A protein surface that mixes nonpolar side chains with charged ones and exposed backbone poses a chemical problem: a binder must cover the oily parts without stranding polar groups that have lost their water. The target here, a response regulator receiver domain-containing protein from Parapedobacter, offered such a surface to an 80-residue minibinder. All structures and binding changes described here were predicted by computation, and none was observed in an experiment.

Target sequence: MNILIIEDEQLAVYMVSQQLRRLKPNAQIIGIKDSVASSVEWLTEHAAAPDLIIMDIGLADGQSFDIFDQTSVKCPVIFLTSHEEYALKAFALKNSLGYLLKPVKKEELEAALAKFDHMMEFFKYRQDVIV

Starting binder sequence: GSLTIEEIIEIARKRLGPKVFEEHPELAEEIIRAYAKNIFELIDDDDDDDDDDEAEEFLLFLLEFFFDDLEKVLKRLARQ

Predicted complex (target, then binder):
């Protein structure tokens, strides 16, 4: 499982990364982006690479919602943010899997990842080609 | 048989309770409508016309986690 992290605070990146390694030891963090601009550039080149994006809303150069207007996002997104006021906008996005308010408890992240796993099993079961 | 958006709103009202839901009822309904629309499109895009019970179980699974997220958002907003 390939994970992209979009977060501009280094401590937050470290904490999420450590929790992800404990909860999903076989997952790979394939990118860490700290801005709307760098995220758009990365996703424009690697649109199909991530299986999951963990995304803060507030970034130094704008809101991460602007990413969806500038490039293709083709995987589920878990919002991990201190901003409760953007829930309507977040849940209006087709990609929205979860909306976790900082500070995030371990069990809340674990539940969101379990939701992701169940969603992937649902689509994998229906779309698998038997070899 | 399919679950409607109005039924999802009523389920959310009962699940969250009147104190949480009725603090921001219009916002809660707007969020539920936005999410339900996306989930209905997700299930419909899967083109599974042969297993309605599995799709309904999947919908209820997604809704339960969504209600947990919604509850926390509404409680945080009520503190302001």
């Amino acid at each position: 499982m390939n994970i992209l992290i979009i977060e501009d605070e280094q401590l937050a990146v470290y904490m999420v990364s450590q929790q992800l390694r404990r909860l999903k030891p076989n997952a790979q963090i394939i990118g860490i982006k700290d801005s709307v601009a760098s995220s758009v550039e990365w996703l424009t080149e690697h649109a199909a690479a991530p299986d999951l994006i963990i995304m803060d809303i507030g970034l130094a150069d704008g809101q991460s919602f602007d990413i969806f207007d500038q490039t293709s996002v083709k995987c589920p997104v878990i919002f991990l943010t201190s901003h409760e006021e953007y829930a309507l906008k977040a849940f209006a996005l087709k990609n929205s899997l979860g909306y976790l308010l900082k500070p995030v408890k371990k069990e809340e992240l674990e539940a969101a990842l379990a939701k992701f796993d169940h969603m992937m099993e649902f689509f994998k079961y229906r779309q698998d080609v038997i070899v | 048989g399919s679950l409607t958006i109005e039924e999802i709103i009523e389920i959310a009202r009962k699940r969250l309770g009147p104190k949480v839901f009725e603090e921001h009822p219009e916002l809660a309904e707007e969020i539920i409508r936005a999410y339900a629309k996306n989930i209905f499109e997700l299930i419909d895009d899967d083109d599974d016309d042969d297993d309605d019970d599995e799709a309904e179980e999947f919908l209820l699974f997604l809704l339960e986690f969504f209600f947990d997220d919604l509850e926390k958002v509404l409680k945080r907003l009520a503190r302001q």

The binder met the target mainly through its third and fourth helices. The third lay along target L88, F91 and A92 and the loop carrying K94. The fourth ran from target F122 and K115 across to Y99 and E84. Every substitution below was made in the binder, and each design was built on and compared with the current lead, initially the starting sequence.

The first design combined N38->Y, F65->D and V73->I, and predicted affinity decreased sharply. No reliable complex could be modelled. Binder N38 had hydrogen-bonded to the backbone of target F91, A92 and L93, an arrangement that a bulky phenol would struggle to copy. Aspartate also put a charge where F65 had touched target A111 and K115, while isoleucine enlarged the side chain facing target A87 and Y99. Their separate effects could not be resolved.

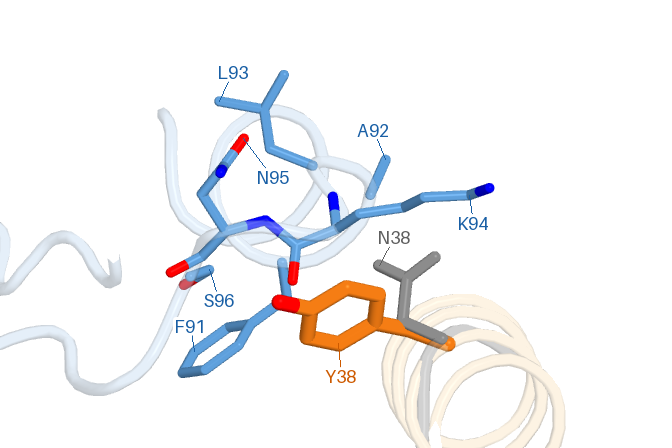
N38->Y overlaid on the earlier pose near target F91, A92, L93 and K94, with the old side chain gray, the new one orange and target residues blue. The close-ups each come from a single predicted structure, whose polar contacts are dashed; the text goes by what most predictions agree on, which may be fewer bonds.

E30->R with K72->R was predicted to boost binding. Binder R30 rested against target L88, as the glutamate had, and R72 kept the salt bridge to target E108. New contacts appeared elsewhere, between binder L27 and target L88 and between binder D69 and target F91. Arginine's broad guanidinium pairs well with a carboxylate, and the target is acidic near L88, so either substitution may have helped. This design became the current lead.

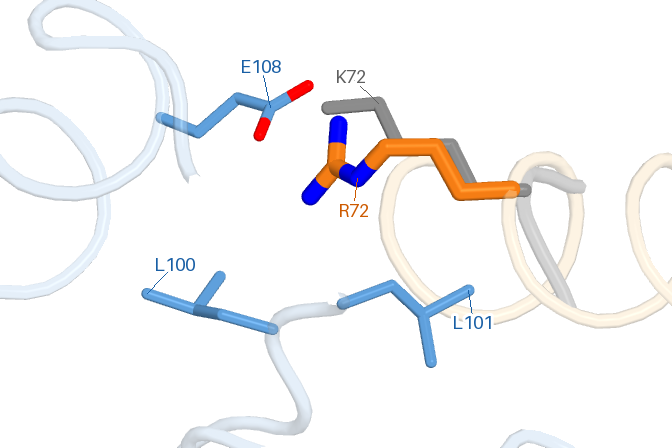
K72->R beside target L100, L101 and E108.

A large predicted loss followed from N38->Q, F66->K and R72->K. The binder's placement became uncertain. Glutamine retains asparagine's amide but holds it one carbon farther out, perhaps too far for the target backbone. Lysine at 66 replaced a ring that had rested on target F91 with a charged chain, and lysine at 72 undid part of the preceding design.

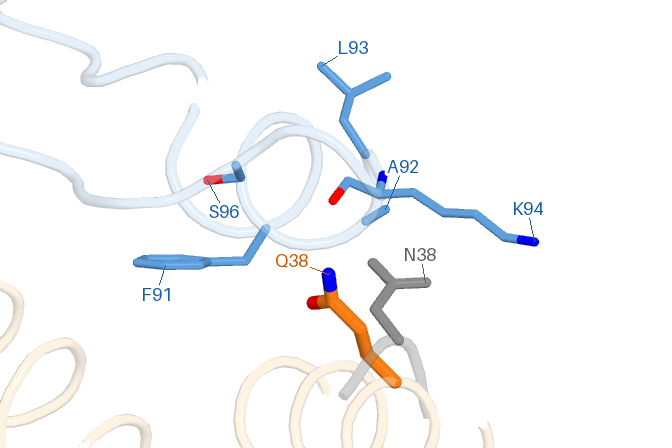
N38->Q overlaid on the earlier pose near target F91, A92, L93 and K94.

With F61->V and F65->M, the binder was predicted to bind much more weakly. Binder F61 had spanned target K115 and H118, whereas valine reached only H118. M65 traded target A111 for A114, stayed on K115 and added a backbone hydrogen bond to it, while binder L27 left target L88. A plausible reading was that valine covered too little surface and the new contacts could not compensate.

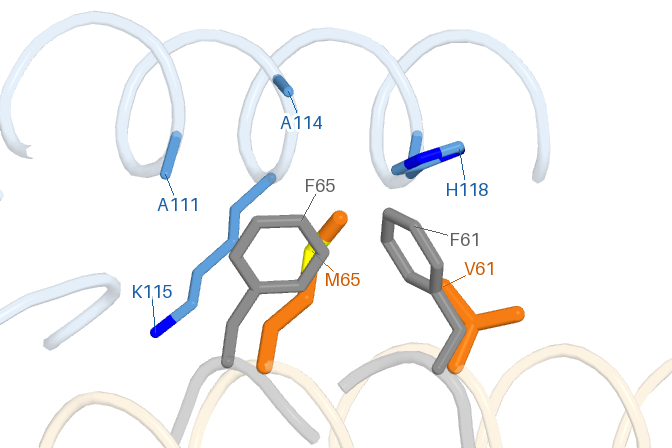
F61->V and F65->M beside target A111, A114, K115 and H118.

Pairing F66->I with D69->M was predicted to diminish binding greatly, and left no dependable pose. Binder F66 and D69 had both touched target F91, and D69 had also hydrogen-bonded to the backbone of target Y99. Methionine cannot match a carboxylate as an acceptor, and isoleucine has no flat aromatic face, so either could have disturbed this patch.

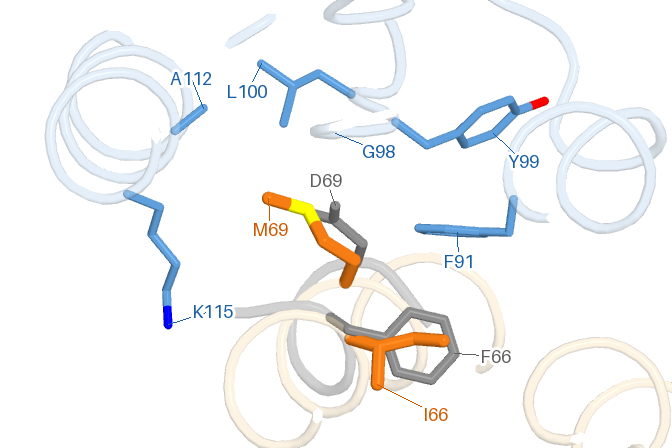
F66->I and D69->M near target F91, Y99 and K115.

For A34->D with F58->R, predicted affinity fell steeply. The complex could not be modelled with confidence. Binder A34 had sat against target A92, and F58 against target H118, M119 and F122. Both substitutions brought charge to largely nonpolar contacts, where the cost of shedding water would probably go unpaid.

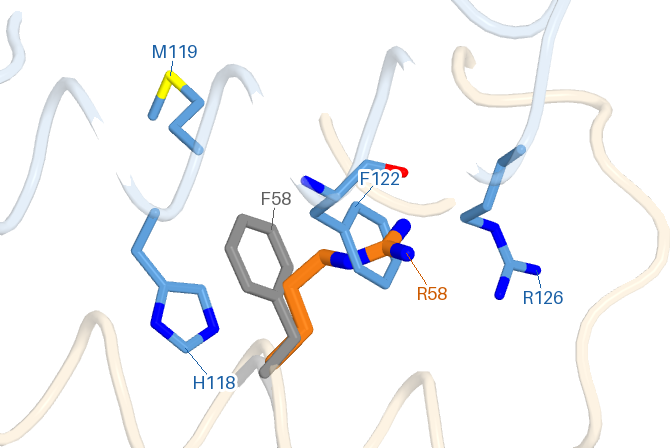
F58->R overlaid on the earlier pose near target H118, M119, F122 and R126.

The next design carried I31->L, E41->M and R76->E and was predicted to bind far more weakly. No trustworthy pose emerged. Methionine gave up binder E41's salt bridge to target K94. Binder R76 had lain against target E84 and L101 and hydrogen-bonded to the K102 backbone, so glutamate there risked repulsion from E84. Leucine, though equal to isoleucine in size, changed the branching presented to target A87, L88 and F91.

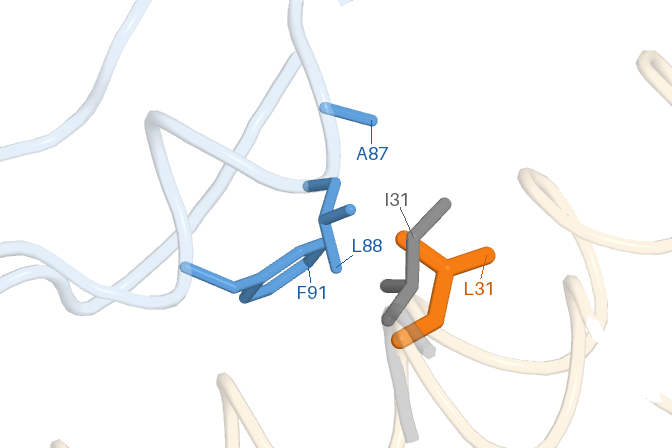
I31->L beside target A87, L88 and F91.

E41->D, F61->T and R76->Y together gave a large predicted loss, again without a well-defined complex. Aspartate kept the charge but shortened the reach toward target K94. Threonine offered little to cover target K115 and H118, and tyrosine removed the positive charge beside target E84. Any of these could have contributed.

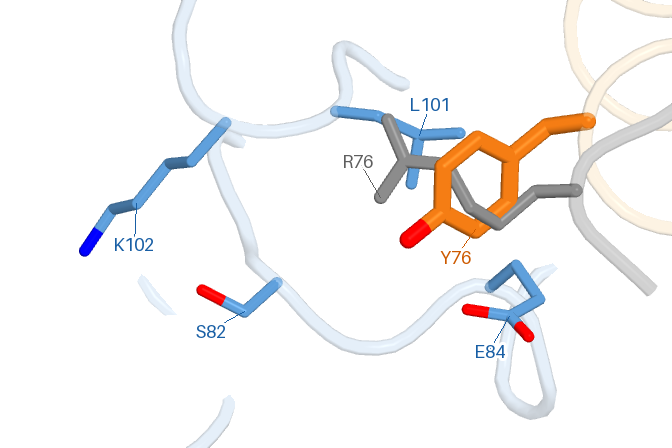
R76->Y near target S82, E84, L101 and K102.

Predicted affinity decreased greatly with I31->M, D51->Y and F58->K. Binder M31 still touched target A87, L88 and F91, but Y51 forfeited the salt bridge that D51 had made with target R126 in the current lead. K58 left target H118 and M119, instead touching F123 and hydrogen-bonding to the F122 backbone. Binder Y35 also lost target F91 and K115, and binder F61 lost K115. The rearrangement suggested that a charged chain was a poor stand-in for the ring at 58.

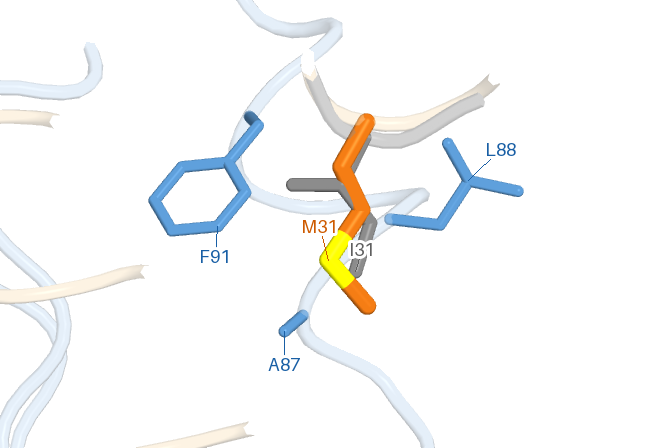
I31->M beside target A87, L88 and F91.

R30->E with D45->E was predicted to diminish binding substantially. Binder E30 still touched target L88, and E45 even formed a new salt bridge to target K94. However, binder L27 lost target L88 and binder V73 lost target E84. The result was consistent with a preference for arginine at 30, though the substitution at 45 may have shared the cost. An added salt bridge did not guarantee a predicted gain.

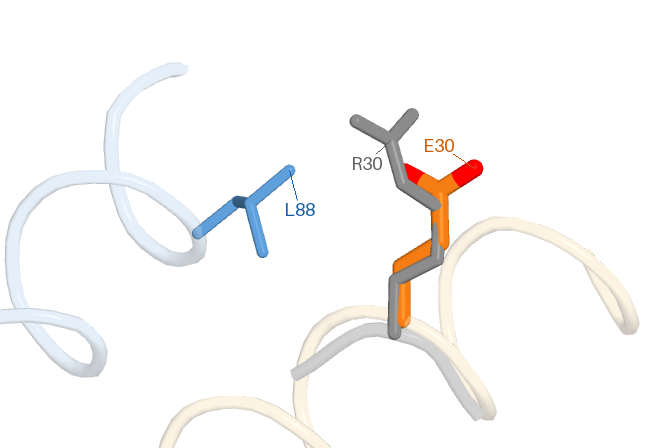
R30->E beside target L88.

The combination of D69->Y, V73->I and R76->H was predicted to bind much more weakly. Its pose was unreliable. Tyrosine put a large ring where binder D69 had hydrogen-bonded to the target Y99 backbone. Histidine, shorter than arginine and mostly neutral, seemed ill suited to target E84 and the K102 backbone. The effect of isoleucine beside target A87 and Y99 could not be separated from these.

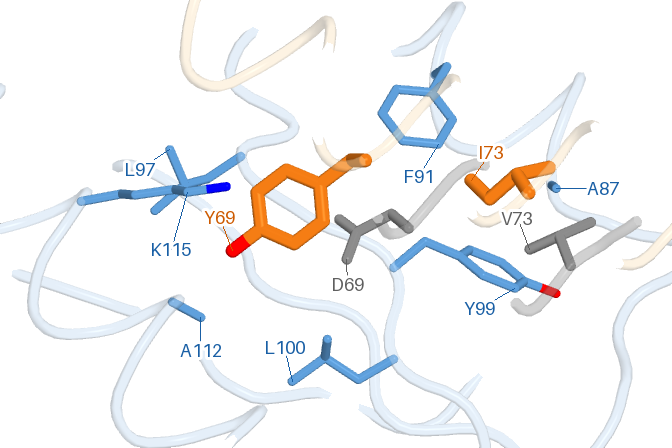
D69->Y and V73->I near target A87, F91, Y99 and K115.

I31->A and N38->Y brought a steep decrease in predicted affinity, with no convincing placement on the target. Alanine removed most of the side chain that had covered target A87, L88 and F91, and tyrosine displaced the amide facing the target backbone. Both sides of the third helix's hold around target F91 may have been weakened.

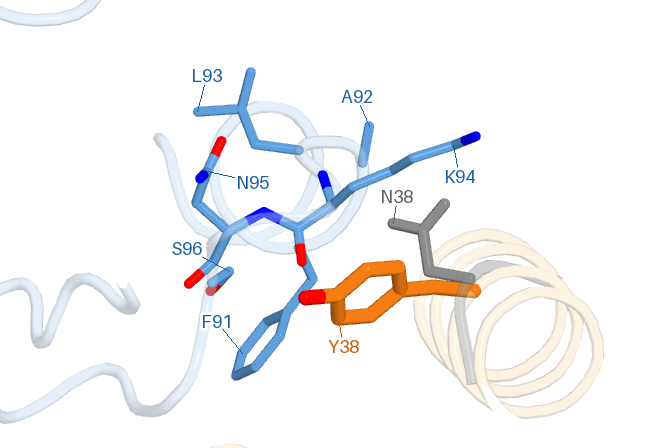
N38->Y overlaid on the earlier pose beside target F91, A92, L93 and K94.

A design with L27->A, F65->M and Q80->L showed a large predicted loss. Its docking was too uncertain for new contacts to be read. Alanine shortened the side chain touching target L88, leucine could not repeat binder Q80's hydrogen bond to target E84, and methionine replaced the ring beside target A111 and K115. Contacts at the rim may therefore have mattered too.

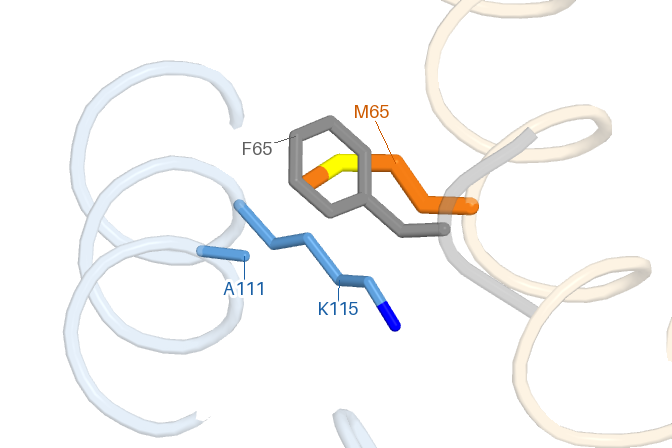
F65->M beside target A111 and K115.

Y35->Q, N38->E and F61->S were together predicted to diminish binding severely. No secure pose was found. Binder Y35 had touched target F91 and hydrogen-bonded to K115, and F61 had covered target K115 and H118, so both rings gave way to smaller polar groups. Glutamate at 38 also lacked the amide hydrogens that asparagine can donate to backbone carbonyls.

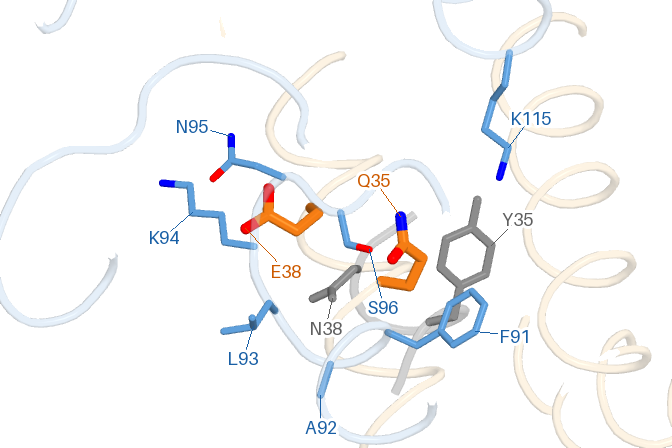
Y35->Q and N38->E near target F91, A92, L93, K94 and K115.

With N38->F, L77->W and Q80->H, predicted affinity dropped a long way, and the binding mode was left undefined. Phenylalanine's side chain could not continue the hydrogen bonds to the target backbone. Binder L77 and Q80 had both met target E84, where the larger, stiffer replacements may have fitted poorly.

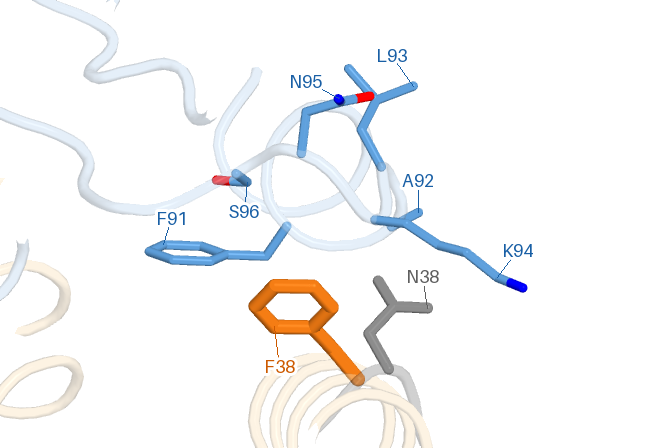
N38->F overlaid on the earlier pose near target F91, A92, L93 and K94.

N38->Q with F65->I was predicted to bind far more weakly, once more without a credible complex. Isoleucine changed the shape facing target A111 and K115, and glutamine lengthened the amide's tether. Every replacement of binder N38 had accompanied a lost pose, which suggested that both its length and its chemistry mattered, although it was never substituted alone.

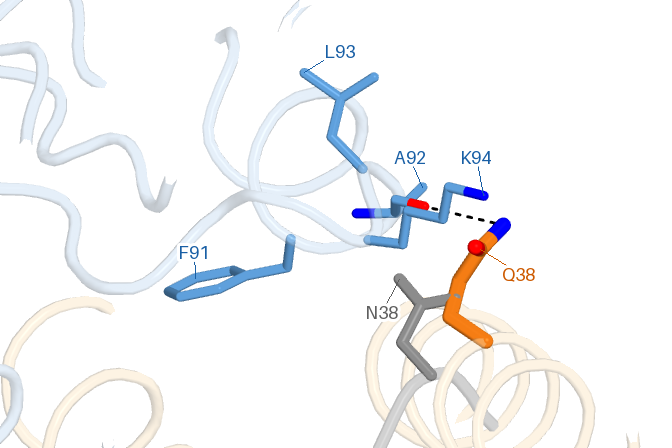
N38->Q beside target F91, A92, L93 and K94.

D48->A, F65->G and V73->I gave a predicted gain. Position 48 had no persistent target contact before or after. Binder G65 only grazed target K115, and I73 kept target A87 and Y99 while leaving E84. Binder A55 now met target F122, binder F61 reached target A114, and binder D69 formed a salt bridge with target K115. In exchange, D69 stopped packing against target F91 and Y99, and binder Y35 lost its hydrogen bond to K115. Removing the ring at 65 may have let the fourth helix settle differently and opened K115 to the aspartate, though no substitution could be credited alone. This design became the current lead.

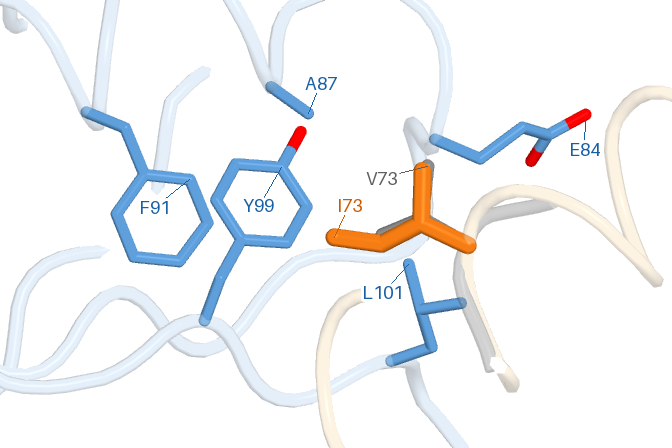
V73->I near target E84, A87, F91, Y99 and L101.

Adding D45->E and L62->M was predicted to diminish binding greatly. Position 45 made no lasting target contact in either form, and M62 touched target K115 as leucine had. The differences lay elsewhere. Binder D69 regained its packing on target F91 and Y99, and binder L70 reached F91. Meanwhile binder R30 lost target L88, binder Y35 lost target F91, and binder N38 lost its hydrogen bond to the F91 backbone. The fourth helix apparently gained contact at the third's expense.

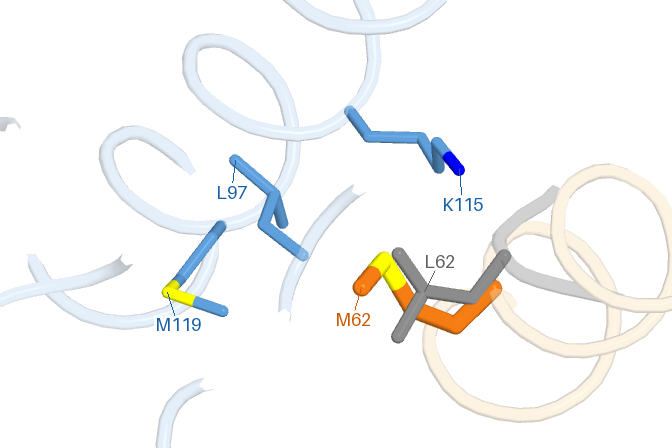
L62->M near target L97, K115 and M119.

D53->E with L62->M also produced a large predicted loss. Position 53 stayed clear of the target, and M62 left target K115 and merely brushed L97 and M119. The same contacts were gained and lost elsewhere as in the preceding design. That repetition pointed to the shared methionine, whose longer, more flexible chain may have shifted the helices around target F91.

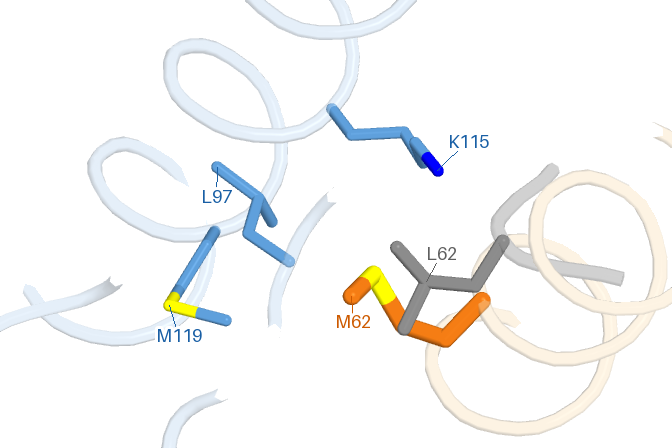
L62->M beside target L97, K115 and M119.

The best design overall carried E30->R, D48->A, F65->G, K72->R and V73->I. It was predicted to bind far more tightly than the starting binder, and its interface was modelled with confidence.

Final binder sequence: GSLTIEEIIEIARKRLGPKVFEEHPELAERIIRAYAKNIFELIDDDDADDDDDEAEEFLLFLLEGFFDDLERILKRLARQ

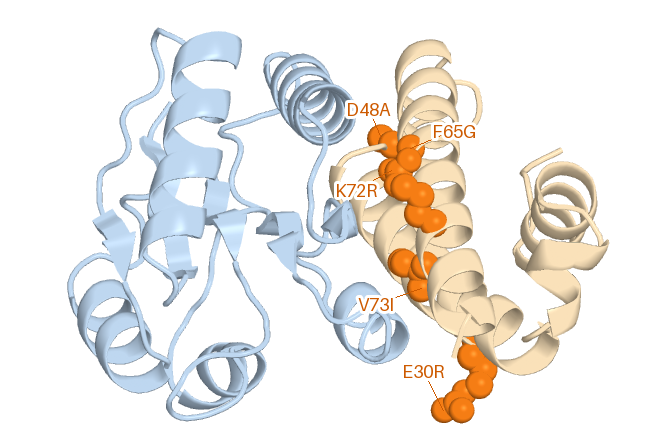
The whole final complex, with the target pale blue, the binder pale orange and the side chains that differ from the start as orange spheres.

Since substitutions always came in groups, the lessons for single positions remained inferences. The predictions favored a nonpolar core, with binder L27, I31, A34, Y35 and F66 covering target A87, L88, F91 and A92. They favored aromatic rings at binder 58 and 61 along the target helix from A114 to F122, with leucine at 62. Position 65 did not need its ring: glycine there, with isoleucine at 73, belonged to the best design.

Among polar groups, the predictions favored a short amide at binder 38 for the target backbone from F91 to L93, and aspartate at 69 for target K115 and the Y99 backbone. They also favored binder E41 opposite target K94, acidic residues near target R126, and arginines at 30, 72 and 76, beside target L88, E108 and E84 respectively. The changes to avoid were replacing binder N38 or D69, putting charge at 34, 58 or 66, shrinking 61, removing the arginine at 76, and using methionine at 62.